# Side-chain substitutions in a minibinder against a Parashewanella SMI1/KNR4 family protein

The target is an SMI1/KNR4 family protein from Parashewanella.

Target sequence: MNEIIEQLQEANQATAFPLELPTFEQLVEVEEQILIPLPKSLKTYLLEASDVIFGHLEPVTAADTYAHTYLPEVTSYAWSVGMPREYIAVCQQGEDFYCIDQSGQILLWKDGRLASKSWETLWHWIDEVWLKN

Starting binder sequence: SIVERVAEELRRTLEDPDISRSEERFIRQMYEFLEENAGNLELVLETFREEYERRGYHRSRIVRDFYDFAEEEILRELQ

In silico complex, binder last:
């Protein structure tokens, strides 16, 4: 959603070493590593706003394979601790994970199970959780 | 000067055929920050340490070698 992306870009907190947006090729590499496709909303966020730093939450990124937020690493770890393989990590918070399914719905993996709370789209999660943290 | 010494190390490091775009960008950011903030080397050192850990670059041989050089030069100047 262009409005949420604009809000993220306006909310970005200056750092000494700004983050970088991934290329399309880097997203292909991400999909090859996790062996499932990235939902459209997640691709859009990665391409247009994953260089944003805001608040205490650090959602996944795709431009820097060494980053602790690198999507394949965060997702692989979430899978290793029990998150089902059909979900992709969006944001780790402690031992919990916000994740996305192939329909673009955001869920919370908490205490070894899916919590009842969900967000209809990534944009709802960004507006209600990330930009409010 | 420390800026000149780190600039020379940057040029040498950029000649490494294995350097990635992400690695190159990070060490250029280090150099640019040092150049802009050479009057406050404690700030530079603190910033380098924070960003190096945040970005996970200790796992990159190329960045680690450049980082170690730059950190040592700063520490020498602060003595």
């Amino acid at each position: 959603m262009n409005e949420i992306i604009e809000q993220l870009q306006e909310a970005n907190q200056a750092t000494a070493f700004p983050l970088e947006l991934p290329t399309f090729e880097q997203l292909v590499e991400v999909e090859e590593q996790i062996l499932i496709p990235l939902p459209k909303s997640l691709k859009t966020y990665l391409l247009e706003a994953s260089d944003v730093i805001f608040g205490h939450l650090e959602p996944v990124t795709a431009a820097d394979t060494y980053a602790h937020t690198y999507l394949p690493e965060v997702t692989s770890y979430a899978w290793s601790v029990g998150m089902p393989r059909e979900y992709i990590a969006v944001c780790q918070q402690g031992e919990d994970f916000y994740c996305i399914d192939q329909s673009g719905q955001i869920l919370l993996w908490k205490d070894g199970r899916l919590a009842s709370k969900s967000w209809e789209t990534l944009w709802h999660w960004i507006d209600e959780v990330w930009l409010k943290n | 000067s420390i800026v000149e010494r780190v600039a020379e190390e940057l040029r040498r490091t950029l000649e490494d055929p294995d350097i990635s775009r992400s690695e190159e960008r990070f060490i250029r950011q280090m150099y640019e920050f040092l150049e802009e903030n050479a009057g406050n080397l404690e700030l530079v050192l603190e910033t380098f340490r924070e960003e190096y850990e945040r970005r996970g670059y200790h796992r990159s041989r190329i960045v680690r070698d450049f980082y170690d050089f730059a950190e040592e030069e700063i520490l020498r100047e602060l003595q």

All structures and effects described here come from computational prediction and assessment of the binding interface, not from measurement.

## R25K

Binder R25, in helix 2, lies against target E20, forms a salt bridge with it, and hydrogen bonds to the backbone of target P18 and L19. With lysine here, predicted binding is essentially unchanged, and the starting design remains the parent sequence.

K25 preserves the packing and salt bridge but loses the backbone bonds. Elsewhere, binder Q29 releases the backbone of target P18, while binder R54 gains a hydrogen bond to that of target F17. Retaining the charge pair may be what makes the exchange tolerable.

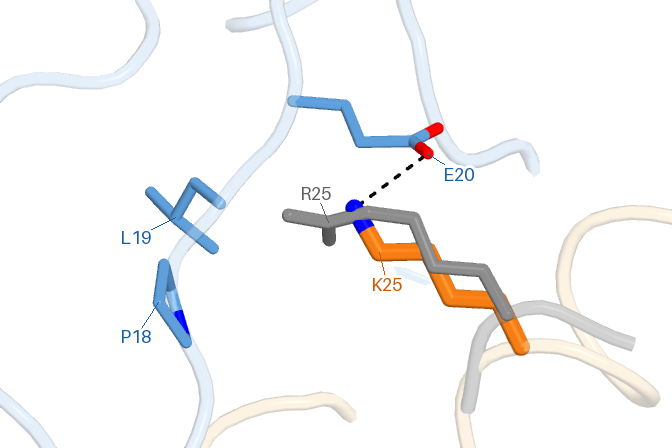
R25K beside target P18, L19 and E20, with the old side chain gray, the new one orange and target residues blue. Each close-up shows one of several predicted models, with close polar atoms joined by dashes; the description keeps to bonds found in a majority of the models.

## R55H

In helix 3, binder R55 rests on target L19 and pairs with the charge of target D64. Substituting histidine is predicted to strengthen binding, and this variant becomes the parent sequence.

H55 trades those contacts for a hydrogen bond to the backbone of target F17. Binder E51 now packs against target A16 and bonds to its backbone, although binder Q29 loses its bond to target P18. The compact, polar ring may let helix 3 settle more snugly against this target loop.

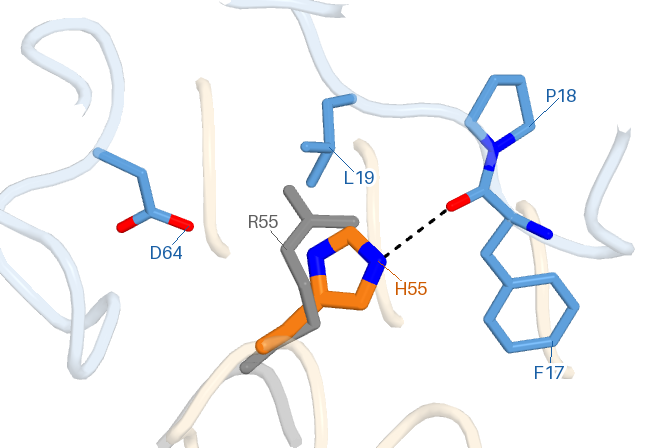
R55H with target F17, P18, L19 and D64.

## R25F and Q29M

Both substitutions fall in helix 2, where binder R25 engages target E20 and the backbone of P18, and binder Q29 lies against target F17. The variant scores far below the parent sequence and is discarded.

No reliable binding arrangement emerges, so the new contacts are unknown. Phenylalanine can supply neither a salt bridge nor side-chain hydrogen bonds, a plausible cost, but its effect cannot be separated from that of Q29M.

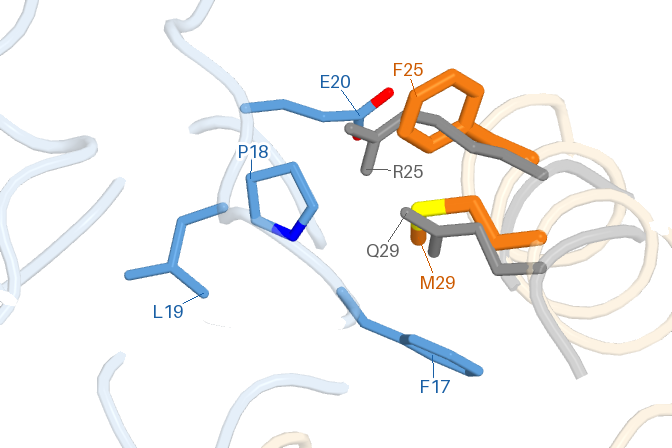
R25F and Q29M near target F17, P18, L19 and E20.

## M30V and E51Q

Binder M30 reaches target F17 from helix 2. From helix 3, binder E51 touches target A16 and F17 and hydrogen bonds to the A16 backbone. Changing them to valine and glutamine is predicted to impair binding severely, so neither is retained.

The binder's placement becomes uncertain. Valine lacks methionine's reach and is less suited to helices, while glutamine keeps glutamate's shape but removes its charge. Either change could be responsible.

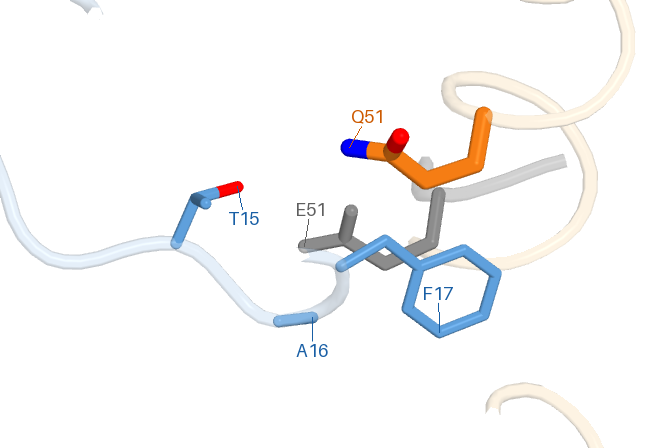
E51Q alongside target T15, A16 and F17.

## R59V

Binder R59, in the loop after helix 3, lies on target Y66 and hydrogen bonds to the backbone of target Y66 and A67. Valine at this position is expected to hurt binding and is not adopted.

V59 still touches the tyrosine, but the hydrogen bonds disappear. Nonpolar contact alone appears insufficient where the target offers backbone groups to a long, polar side chain.

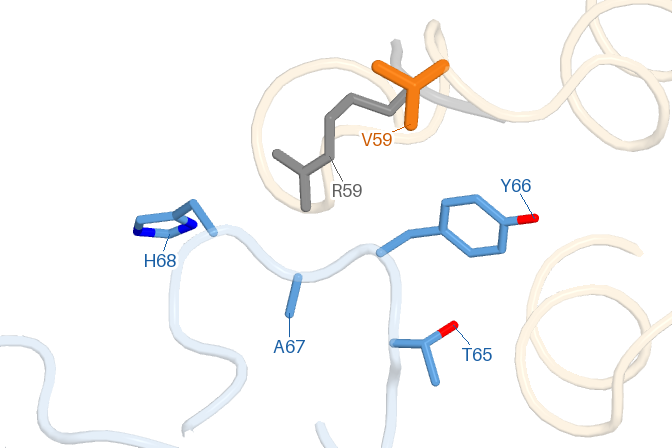
R59V with target T65, Y66, A67 and H68.

## R25N and M30I

This variant places asparagine at binder R25, the partner of target E20 and P18, and isoleucine at binder M30, which contacts target F17. Together they are predicted to weaken binding, and the parent sequence stands.

I30 maintains contact with target F17. N25 hydrogen bonds to target E20 but gives up the salt bridge, the packing and the bond to target P18. The visible losses suggest that asparagine is too short and lacks the needed charge, though isoleucine may also contribute.

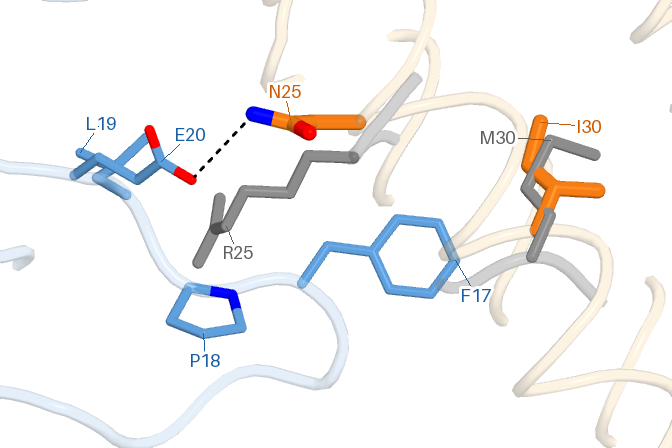
R25N and M30I beside target F17, P18, L19 and E20.

## E51N and R59L

Asparagine replaces binder E51, which lies against target A16 and F17, and leucine replaces binder R59, which grips the target at Y66 and A67. The combination scores far below the parent sequence and is dropped.

The prediction gives no dependable complex. Like valine, leucine cannot make the side-chain hydrogen bonds of R59, and asparagine shortens and neutralizes position 51. Disturbing both target loops at once may explain the size of the decline.

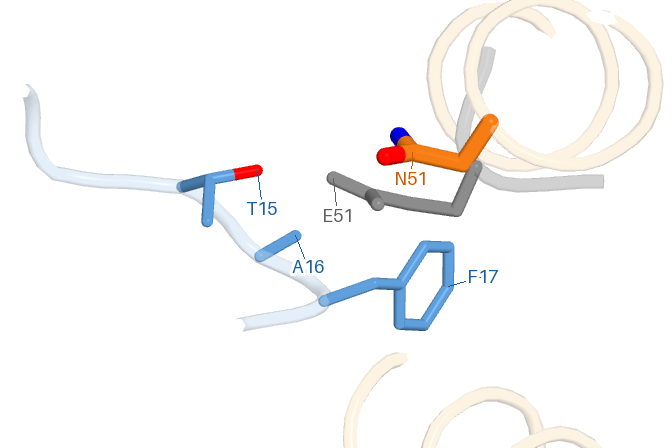
E51N next to target T15, A16 and F17.

## R25K and H55W

Lysine again replaces binder R25 opposite target E20 and P18, now with tryptophan in place of binder H55, which bonds to the backbone of target F17. The pair is predicted to impair binding and is not carried forward.

W55 packs against target L19, A67 and H68 but loses the backbone bond, and binder E51 no longer packs on target A16. K25 keeps the P18 bond and E20 packing, without the salt bridge. Since R25K was neutral in the starting design, the bulky tryptophan is the likelier cause, despite its added contact.

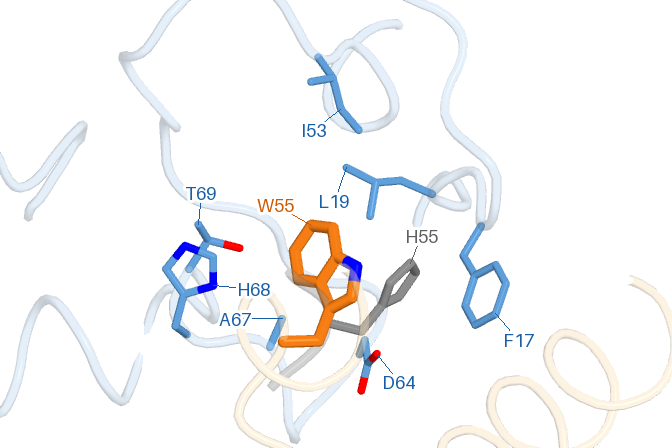
H55W among target F17, L19, I53, D64, A67, H68 and T69.

## R25I, Q29V and E51I

Three polar binder residues become branched and hydrophobic: R25, which meets target E20 and P18; Q29, on target F17; and E51, on target A16 and F17. This is predicted to weaken binding greatly, and the variant is set aside.

No trustworthy pose is obtained. The substitutions remove a salt bridge and backbone hydrogen bonding, suggesting that the surroundings of target F17 need polar partners, although no single change can be blamed.

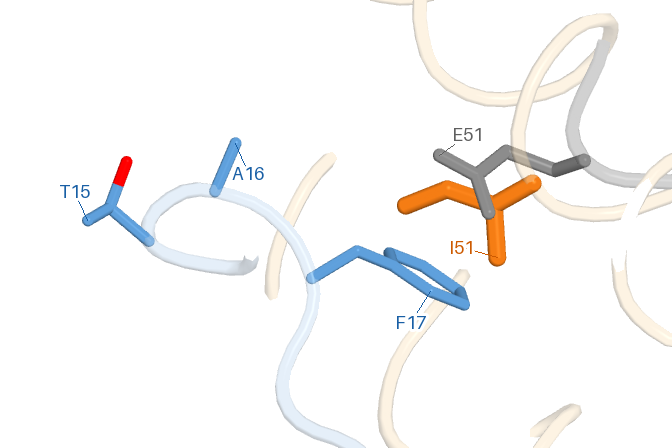
E51I with target T15, A16 and F17.

## S22H

Binder S22, early in helix 2, only grazes target A63 and D64 in the parent sequence. The histidine variant scores below the parent, so serine stays.

H22 hydrogen bonds to the backbone of target A63 and packs against target D64. These gains do not explain the decline, and they show that additional contacts need not improve a design.

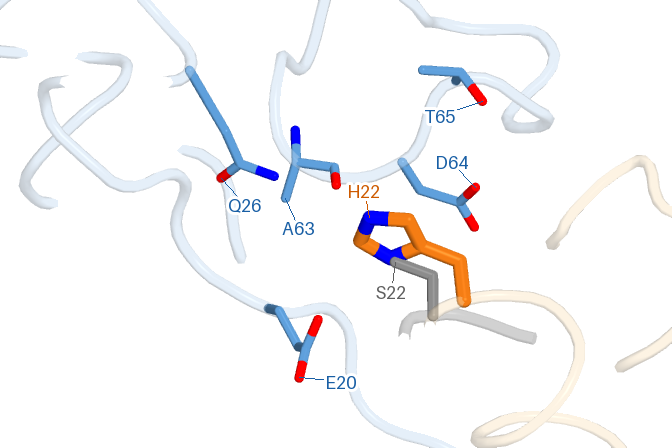
S22H near target E20, Q26, A63, D64 and T65.

## F33W and G56K

Binder F33, in helix 2, covers target A16 and F17, while binder G56, in the loop after helix 3, makes marginal contact with target Y66. Introducing tryptophan and lysine, respectively, is expected to hurt binding badly, and both are rejected.

The binder can no longer be positioned with confidence. Tryptophan may crowd target F17, or the loop may need a backbone conformation that favors glycine; this variant cannot distinguish the two.

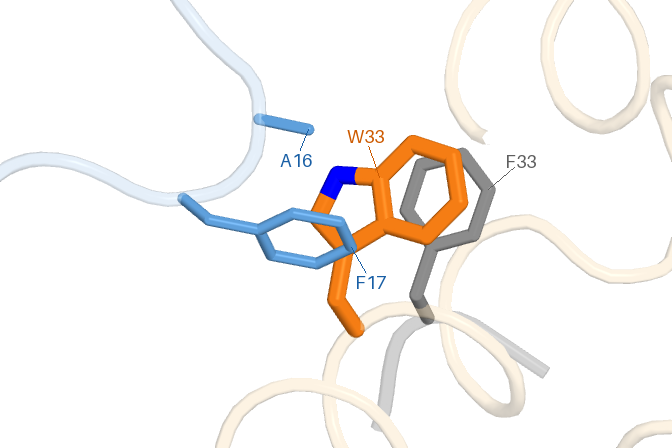
F33W beside target A16 and F17.

## I27L, H55A and Y57R

Binder I27, in helix 2, has no persistent target contact. Binder H55 bonds to the backbone of target F17, and the loop residue Y57 hydrogen bonds to target D64 while lying against D64 and Y66. The triple substitution is predicted to weaken binding and is not kept.

Neither L27 nor R57 steadily touches the target, and A55 bonds through its own backbone to target H68 instead of reaching F17. Binder S22 gains a hydrogen bond to target D64, but binder E23 loses its bond to target Y66, and binder R59 its packing there. The loosened hold on Y66 and the missing histidine are both plausible causes.

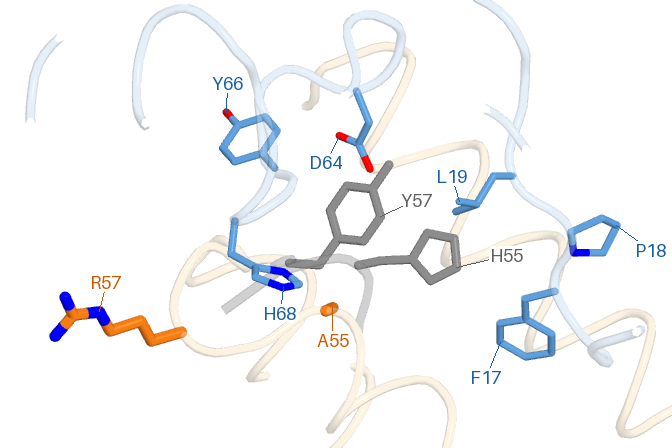
H55A and Y57R with target F17, P18, L19, D64, Y66 and H68.

## D18R and Y57K

Arginine replaces binder D18, a loop residue without lasting target contact, and lysine replaces binder Y57, which engages target D64 and Y66. The variant is predicted to improve binding and becomes the parent sequence.

K57 forms a salt bridge with target D64 while still lying along Y66, and binder S22 gains a hydrogen bond to D64. Lysine's charged tip and nonpolar stem seem well matched to this pair, which arginine failed to engage in the previous variant. R18 makes no steady contact, but could contribute by making the binder more positive toward an acidic target.

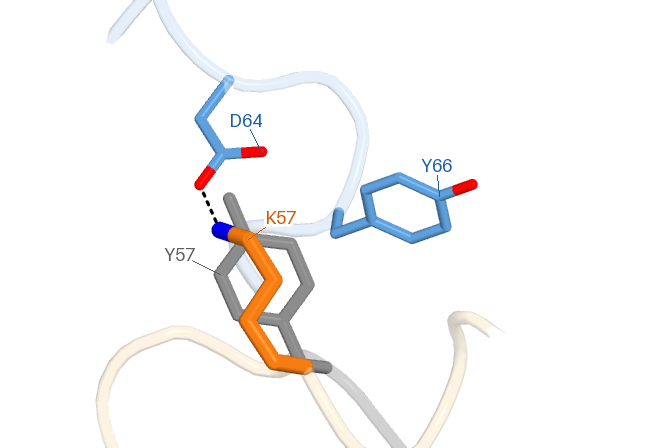
Y57K alongside target D64 and Y66.

## M30F

Here binder M30, which packs against target F17, is changed on its own to phenylalanine. The substitution is predicted to impair binding severely, and methionine is retained.

The variant yields no credible pose. A rigid ring may not fit the space that flexible methionine occupies. Together with the earlier valine and isoleucine variants, this suggests a position sensitive to shape as well as hydrophobicity.

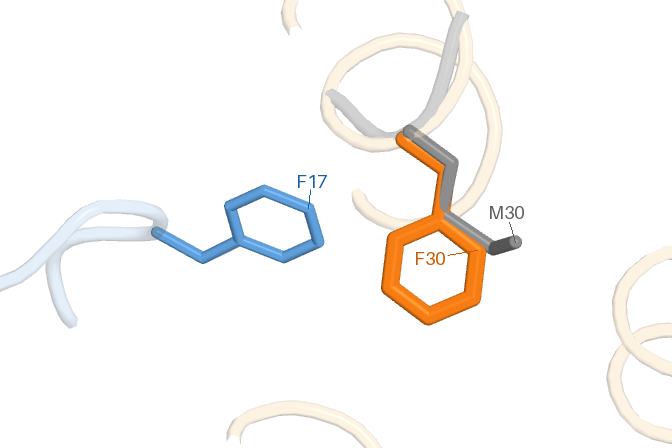
M30F near target F17, with the variant superimposed on the parent's pose.

## L10A, Y52L and D65R

Binder L10, Y52 and D65 lie in helices 1, 3 and 4, respectively, and none consistently touches the target. With all three substituted, the variant scores above the parent sequence and replaces it.

The new residues also lack steady target contacts, so the interface offers no direct explanation. Altered helix packing or a more positive overall charge could be involved, but no substitution can be credited individually.

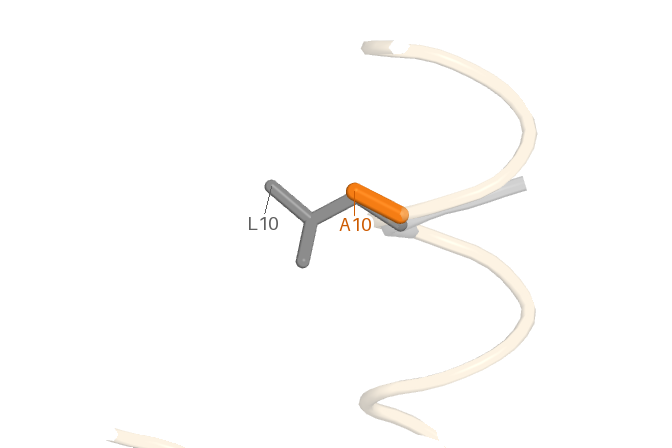
L10A in the binder, with no target residue close enough to be drawn.

## R54L

In the current parent sequence, binder R54 in helix 3 rests against target T15. Leucine is expected to hurt binding and is not adopted.

L54 only brushes target T15 and H68. It probably lacks the reach to maintain arginine's contact, and it also removes a positive charge.

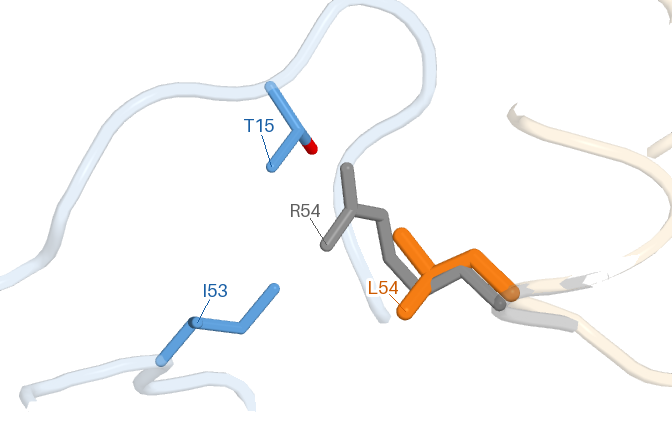
R54L with target T15 and I53.

## I27L

Binder I27, which has no stable target contact, now becomes leucine without accompanying changes. The variant scores about level with the parent sequence, which is kept.

L27 likewise makes no steady contact. This neutrality suggests that the earlier decline with I27L, H55A and Y57R arose from the other two substitutions.

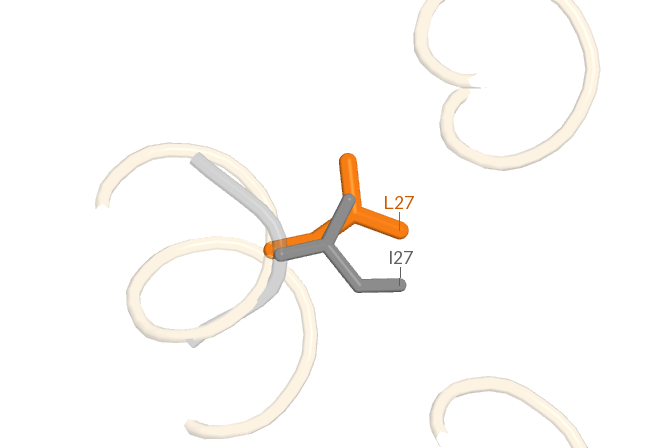
I27L in the binder, with no target residue near enough to be shown.

## F48A

Binder F48, in helix 3, packs against target F17. Truncating it to alanine leaves predicted binding about the same, and the parent sequence is unchanged.

A48 loses the contact at no evident cost. The other binder side chains around target F17 may enclose it adequately, so a modelled contact is not necessarily an essential one.

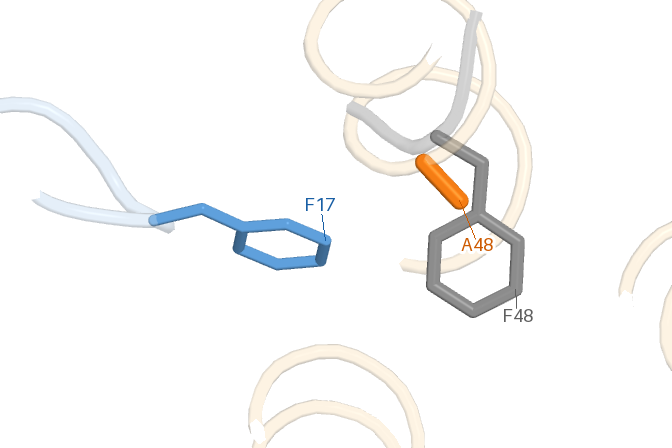
F48A beside target F17.

## The final design and the target's preferences

The best design carries L10A, D18R, Y52L, R55H, Y57K and D65R. It scores far above the starting design, and its interface is predicted with confidence.

Final binder sequence: SIVERVAEEARRTLEDPRISRSEERFIRQMYEFLEENAGNLELVLETFREELERHGKHRSRIVRRFYDFAEEEILRELQ

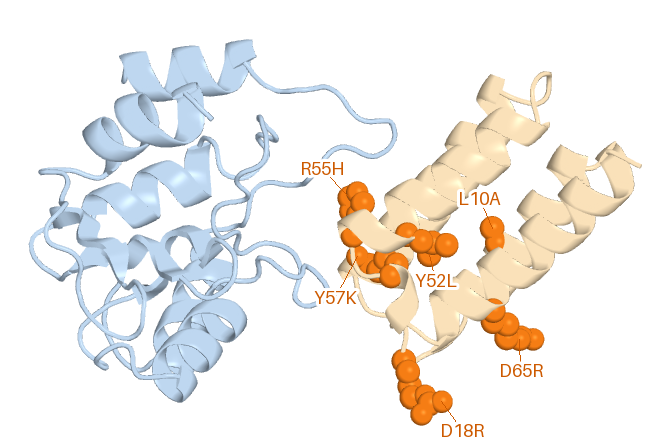
The final complex, with the target pale blue, the binder pale orange and side chains that differ from the start shown as orange spheres.

The predictions favor a binder that holds two target loops, one around F17 and the other around D64 and Y66. Target F17 is enclosed by binder F26, Q29, M30, F33, F48, E51 and H55. Flexible methionine is preferred at position 30 and compact, hydrogen-bonding histidine at 55, whereas the ring at 48 appears dispensable. Nearby, the predictions favor a long, positive side chain at binder position 25 for target E20, and arginine over leucine at 54 for target T15.

At the second loop, they favor lysine at binder position 57, pairing with target D64 and lying along Y66, and arginine at 59 to bond with the backbone. Binder S22 and E23 supply hydrogen bonds to target D64 and Y66, respectively, and binder S60 adds packing against Y66.

The changes to avoid are larger rings at binder positions 22, 30 and 55 and hydrophobic replacements for the arginines at 25, 54 and 59. Binder Q29, F33, E51 and G56 are also best preserved, although they were changed only in combinations. Overall, the predictions reward fitted packing supported by charge pairs and backbone hydrogen bonds more than added bulk or hydrophobicity.